The target is a tail fiber assembly protein.

Target sequence: MAVDPTSKVYAWTPMIRLSDMKYPVYLSDFLKEHTNVSIGSYVWEKDMRDLWGYCMVHDSEVPIGDVVTEGKPELNEEDDLWYKTWVARDFSPEEIAENLARAKEDYRTRAYQQYTSDLQSGVAVDGDVFSVEPRELLNLELSKAFAFANSESDVLIRKADYTVLTLPSADAVVKIDEILAATAKVHQNLLAYVKTVYDTEVITDIPEVPQTFVGE

Starting minibinder sequence: MSSAEEEKKAFKKVIKLVAEGRLEEAINLLDKLAEERNSVFFRILRAAVKKGAFENEEAFESFLREIAEEYDVDFEELKYSLKFILDKIRKR

In silico complex, binder last:
């Protein structure tokens, strides 16, 4: 027995146009073709169907599946209403591998972003923090070379807060070596994490990116 | 002798070799130093020797402009920091 349609068709309600079976079509599409028609916020389903041949496509149960796609709407002959159809399938082995590879790339990218941020924030040595971006690493190495050539001079080392540490040459070389060693440790921590990510075989087992790679 | 004292001694040996025109020996020592210490400075110094950056002031400045661009550092600061090397090489 046919069910008498009592639904409202809104701007977002998908319809099938019976004249050419086009789906989805919306009230905006209808109004472009019927320029002399004025409507409020909705139209009754029955009127859209009976007056103009636009049928609401009703929701249907969505199947369980890894990939679920909508098929062509189908008319249910018991109630004379149109319903969405669905196709569900599992991922192929190839799709599983591709999803894992994409996830690994995402985690690696985020790890390198954290690493870059860690270098900018800097490493702590004896309670002082030193930025170790590439420019600052070069400056530290130049300061060490200066200390080698000028053993009677004080050496200036900029801290992350832009204040300056002044040390005798011998002490500066030791401090700079400590900063460089801490920086190398940050890189090793990054590489260890990246290796772990690439050795992981299941997406859900990929470890979270650490909040910092700075030394412990 | 500490690691820092060993590095200082090696650095002074590089300067001596370059000043004496023993460039291949200087490059070989710099290869070793750059690798063993994972040092940007020794890699830059090796490139400078290979390009003849210490032969005259024009070559020195040309090389330093390339380095300043590569590392996004101020050319005048870089020149000031490395001028002592040029001076030590040309005085020997």

Every structure and binding effect described here comes from computation, and none has been measured.

## Histidine at position 82

What does Leu82His do in the binder's fifth helix? The predicted effect is negative. Neither the starting design nor this mutant settles into a reliable position on the target, so there are no contacts to explain the difference. The starting sequence remains the working design.

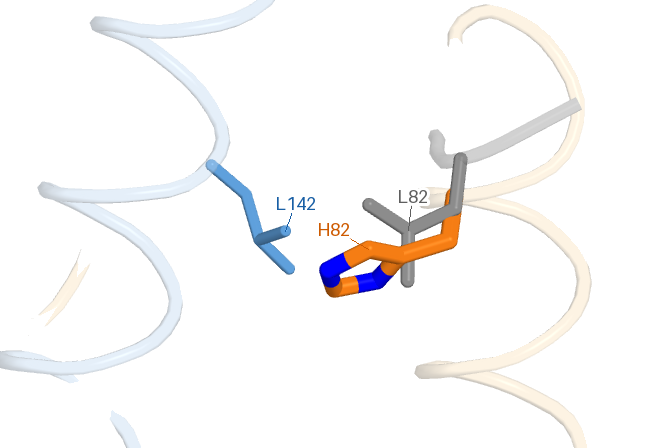
Leu82His beside target Leu142, with the old side chain in gray, the new one in orange and the target's residues in blue. Each close-up shows one of several predicted models, with close polar atoms joined by dashes; the text follows the consensus of the predictions, so the two can differ.

## Aspartate at position 7

How does Glu7Asp fare in the first helix? It is predicted to bind worse and is dropped. Aspartate keeps the negative charge on a side chain one carbon shorter, but with the binder's placement uncertain in both versions, we cannot tell whether reach is the problem.

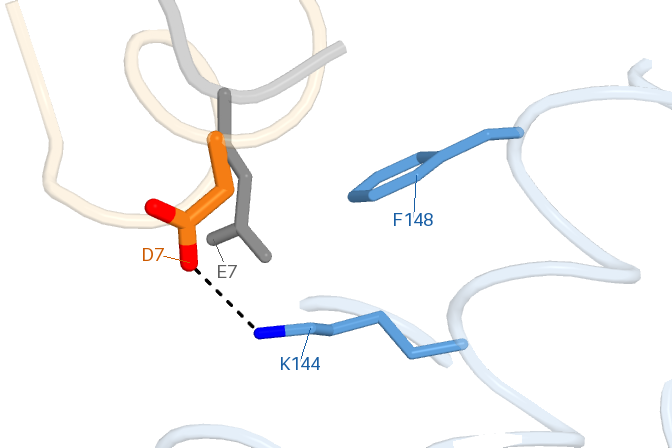
Glu7Asp with target Lys144 and Phe148.

## Leucine at position 8

What about Lys8Leu, one residue along? The predicted effect is negative here too. A flexible, charged side chain becomes a branched, hydrophobic one, and the modelled complex is still too uncertain to show why that matters. Lys8 stays.

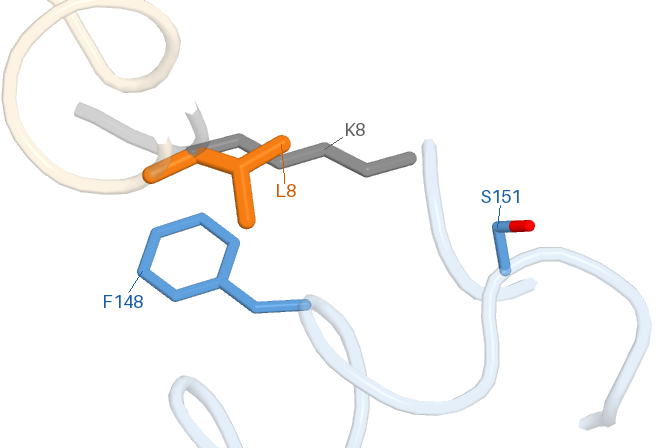
Lys8Leu with target Phe148 and Ser151.

## Glutamine at position 84

What happens with Phe84Gln in the fifth helix? This mutant is predicted to bind worse, so the phenylalanine is kept. Replacing an aromatic ring with a polar amide removes hydrophobic surface, though without a dependable docked structure that is only a possible cause.

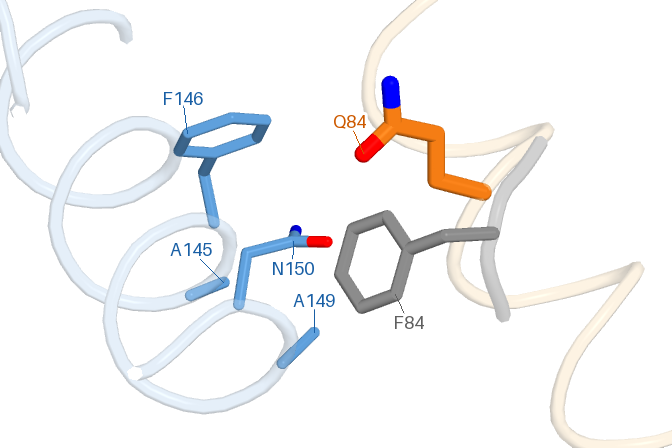
Phe84Gln with target Ala145, Phe146, Ala149 and Asn150.

## Phenylalanine at position 12

How does the binder respond to Lys12Phe in its first helix? It is predicted to bind better, and the mutant becomes the working design. With lysine the binder had no well-defined place on the target. Now it has one, with Phe12 resting against target Phe148 and Ala149.

These helical residues offer an aromatic ring next to a small methyl group. A phenylalanine can plausibly cover that nonpolar patch without the cost of burying a charge.

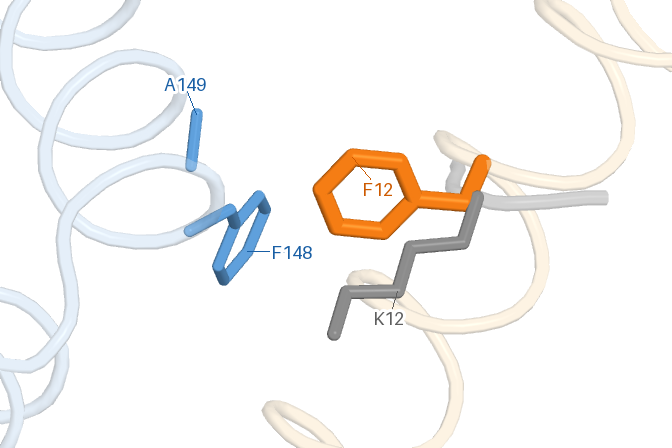
Lys12Phe with target Phe148 and Ala149.

## Glycine at position 81

What comes of Ser81Gly in the fifth helix? Predicted binding is essentially unchanged. Ser81 lies against target Leu142, while glycine, which has no side chain, only grazes it. The serine's contact seems to contribute little, and with nothing gained, the working design keeps Ser81.

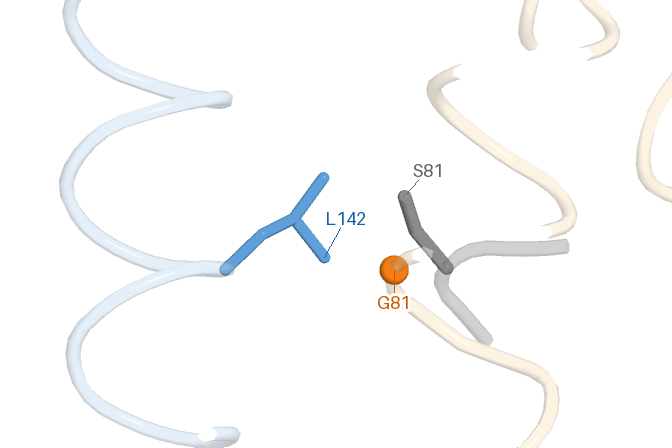
Ser81Gly with target Leu142.

## Leucine at position 41

What does Phe41Leu do in the third helix? The predicted effect is positive, and the mutation is carried forward. Phe41 hydrogen-bonds through its backbone to target Glu141 and sits against Glu141, Leu142 and Ala145. Leucine keeps both interactions with Glu141 but gives up the other contacts.

Touching less of the target does not explain an improvement. Perhaps the smaller side chain lets the surrounding surfaces fit together more comfortably.

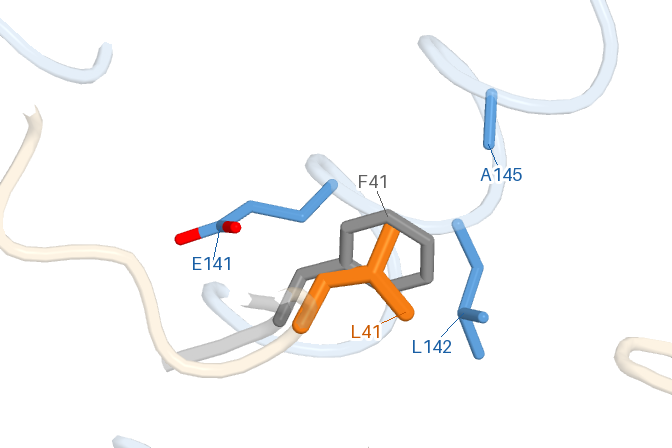
Phe41Leu with target Glu141, Leu142 and Ala145.

## Valine at position 84

How does Phe84Val compare with the working design? It is predicted to bind worse and is set aside. The Phe84 ring spans target Ala145, Phe146 and Ala149, whereas valine merely brushes Asn150.

The effects spread. Binder Phe12 loses Ala149, Val40 loses Leu138, and Ser39 loses its hydrogen bond to Glu141. New contacts from binder Val73 to Leu138 and Lys88 to Ala149 apparently do not compensate. Since polar glutamine and small, hydrophobic valine both fall short, this position probably needs a broad nonpolar side chain.

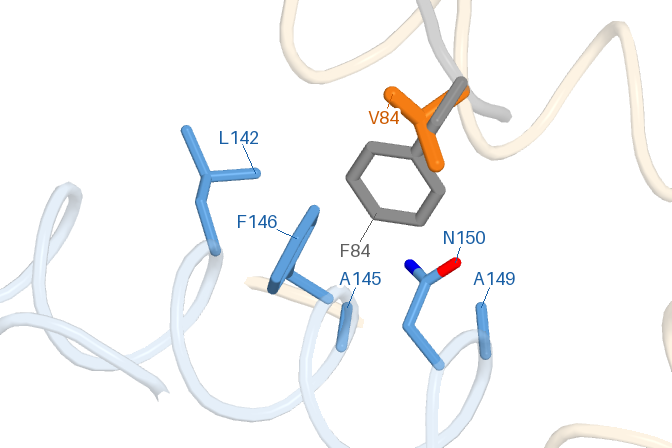
Phe84Val with target Leu142, Ala145, Phe146, Ala149 and Asn150.

## Methionine at position 73

What happens with Val73Met, in the loop between the fourth and fifth helices? Better binding is predicted, and Met73 joins the working design. Valine contacts target Arg135, while methionine keeps that contact and also reaches Leu138. Elsewhere, binder Leu41 now meets target Leu142.

Methionine is longer and more flexible than valine, which likely lets it follow the arginine's hydrocarbon stem and cover the nearby leucine as well.

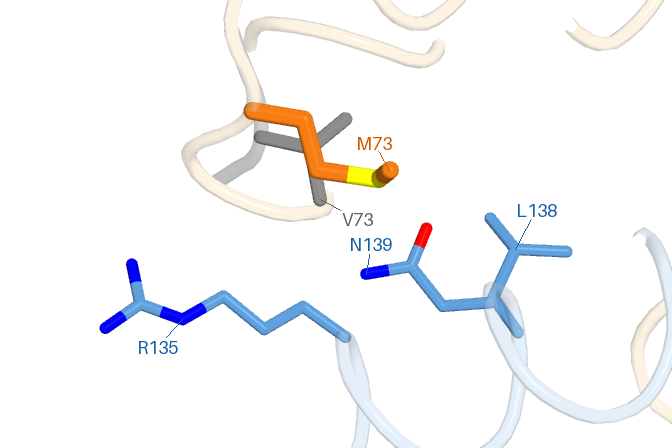
Val73Met with target Arg135, Leu138 and Asn139.

## Arginine at position 88

What is the effect of Lys88Arg in the fifth helix? The prediction is about the same as before, so Lys88 stays. Lysine hardly reaches target Ala149, while arginine leans on it and donates a hydrogen bond to its backbone. That bond may simply replace one to water, a reminder that an added interaction need not bring a net gain.

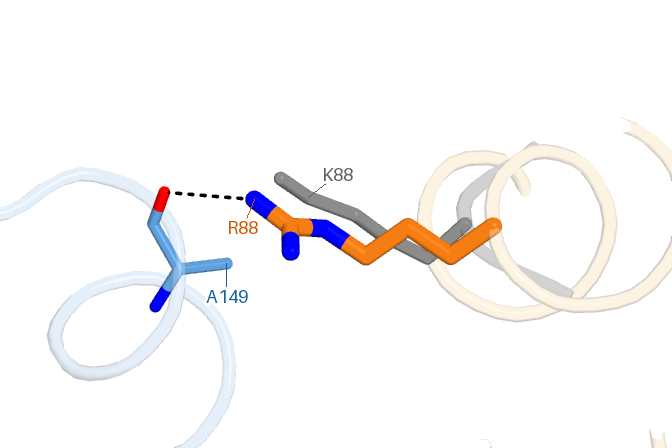
Lys88Arg with target Ala149.

## Glutamine at position 72

How does the loop mutation Asp72Gln turn out? Its predicted effect is neutral. Asp72 makes a backbone hydrogen bond to target Arg135, and the uncharged glutamine has only a glancing contact there. Losing both the bond and a negative charge beside an arginine costs little, suggesting that this pairing is not essential. The working design retains Asp72.

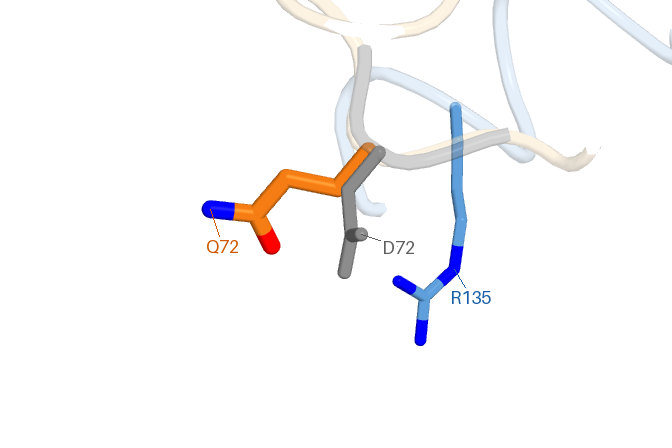
Asp72Gln with target Arg135.

## Glutamate at position 78

What does Leu78Glu do in the fifth helix? The predicted effect is strongly negative, and the mutant is discarded. Locally there is little to see: leucine skims target Leu142, and glutamate skims Asn139.

The larger changes are elsewhere. Binder Ser39 and the backbones of Val40 and Leu41 all lose their hydrogen bonds to target Glu141, and binder Glu7 ends up near that same negative charge. Leu78 may help hold the binder in shape, so that putting a charge in its place disturbs other parts of the interface.

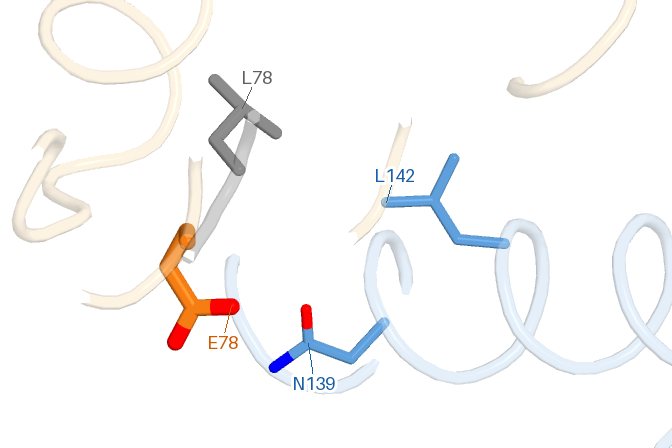
Leu78Glu with target Asn139 and Leu142.

## Serine at position 71

What about Tyr71Ser in the fourth helix? This mutant is predicted to bind far worse. Tyrosine lies across target Pro134 and Leu138, but serine makes no consistent contact, and binder Leu41 loses touch with Leu142 as well.

Aromatic rings pack well against proline and leucine, and serine is presumably too short and polar to cover either. Tyr71 is kept.

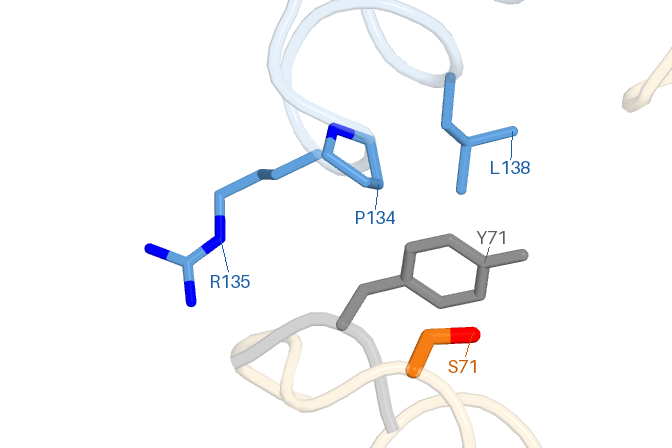
Tyr71Ser with target Pro134, Arg135 and Leu138.

## Methionine at position 67

How does Ile67Met fare in the same helix? Much worse binding is predicted, so Ile67 stays. Both side chains only graze target Leu138, which leaves the direct contact uninformative. However, binder Val40 loses its backbone hydrogen bond to Glu141, Leu41 loses Leu142, and Glu7 comes close to the like-charged Glu141.

One reading is that the branched isoleucine supports the neighboring third helix in a way that flexible methionine cannot.

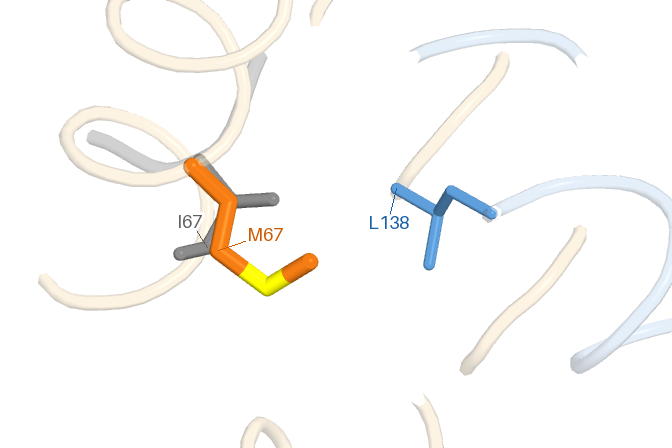
Ile67Met with target Leu138.

## Tryptophan at position 12

What happens with Phe12Trp? The predicted effect is negative and large, and Phe12 is retained. Phenylalanine contacts both target Phe148 and Ala149, while tryptophan keeps only Ala149. Its bulkier double ring may be unable to take up the same orientation. Taken with the earlier lysine, this suggests that the site needs a nonpolar side chain of a particular size and shape.

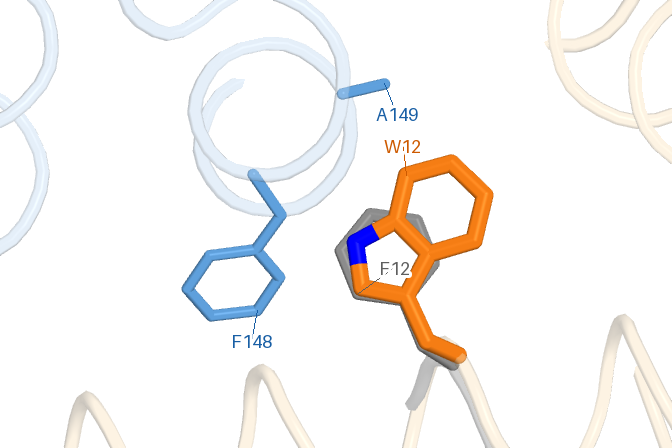
Phe12Trp with target Phe148 and Ala149.

## Serine at position 8

What comes of Lys8Ser? It is predicted to bind worse and is not adopted. Lysine and serine both contact target Phe148, so the contacts leave the loss unexplained. Leucine also fared worse here, albeit in an earlier design. Lysine's length or positive charge may matter, since both replacements lack them.

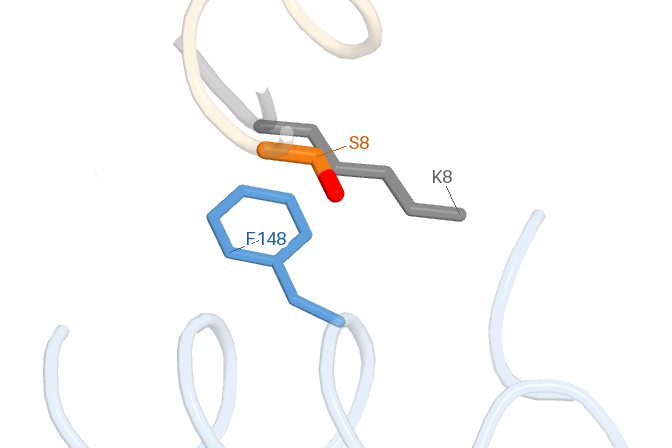
Lys8Ser with target Phe148.

## Phenylalanine at position 82

How does the binder respond to Leu82Phe? The predicted effect is positive, and the mutant becomes the working design. Both residues sit against target Leu142, so there is no new partner to account for the gain. The larger ring may cover that leucine more fully. Histidine, also aromatic but more polar, fared worse in the starting design, which hints that hydrophobicity matters along with size.

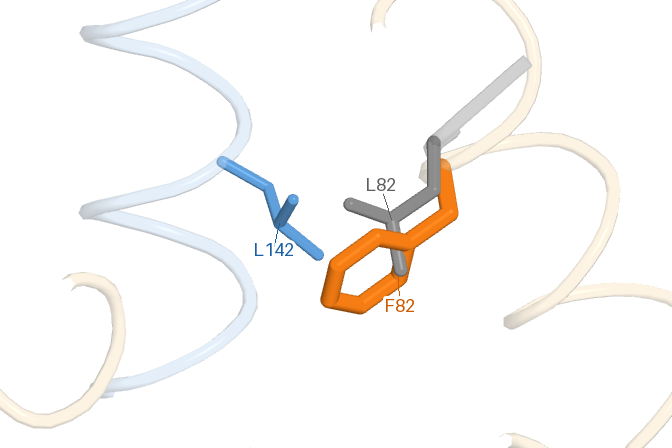
Leu82Phe with target Leu142.

## What this target wants

The best design overall carries Lys12Phe + Phe41Leu + Val73Met + Leu82Phe. It is predicted to bind far better than the starting design, and its interface is modelled with confidence.

Final sequence: MSSAEEEKKAFFKVIKLVAEGRLEEAINLLDKLAEERNSVLFRILRAAVKKGAFENEEAFESFLREIAEEYDMDFEELKYSFKFILDKIRKR

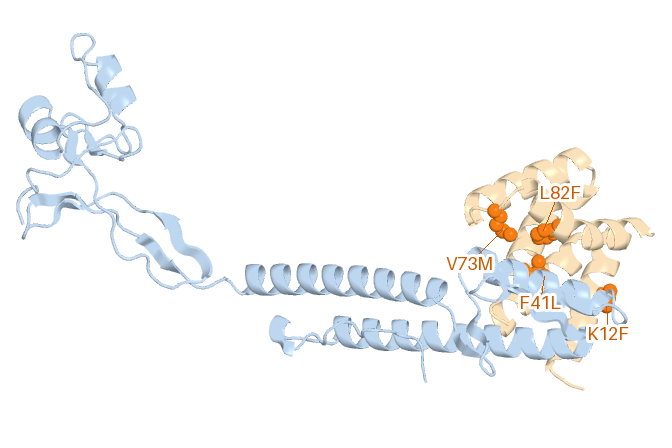
The final complex, with the target in pale blue, the binder in pale orange and the side chains that differ from the start as orange spheres.

The predictions favor well-fitted hydrophobic coverage of the target's helical surface from Pro134 to Ala149. At one end, binder Phe12 covers target Phe148 and Ala149, and Phe84 covers Ala145, Phe146 and Ala149, with Phe11 alongside. In the middle, target Leu142 meets binder Leu41 and Phe82, where the preferences run in opposite directions: leucine over phenylalanine at 41, and phenylalanine over leucine at 82. At the other end, the aromatic Tyr71 and the long, flexible Met73 lie against target Arg135 and Leu138, with Tyr71 also covering Pro134.

The main polar anchor appears to be target Glu141, which takes hydrogen bonds from binder Ser39 and the backbones of Val40 and Leu41. The predictions also favor keeping binder Lys8 and Glu7. In the final model, Glu7 forms a salt bridge with target Lys144, although it also sits near the negative Asp177. Binder positions 72, 81 and 88 tolerate the substitutions tried.

The changes to avoid, by these predictions, are small or polar side chains at binder positions 71 and 84, histidine at 82, and lysine or tryptophan at 12. Ile67 and Leu78 are also best preserved: they hardly touch the target, yet the replacements tried disrupt hydrogen bonding to Glu141 and sharply weaken predicted binding.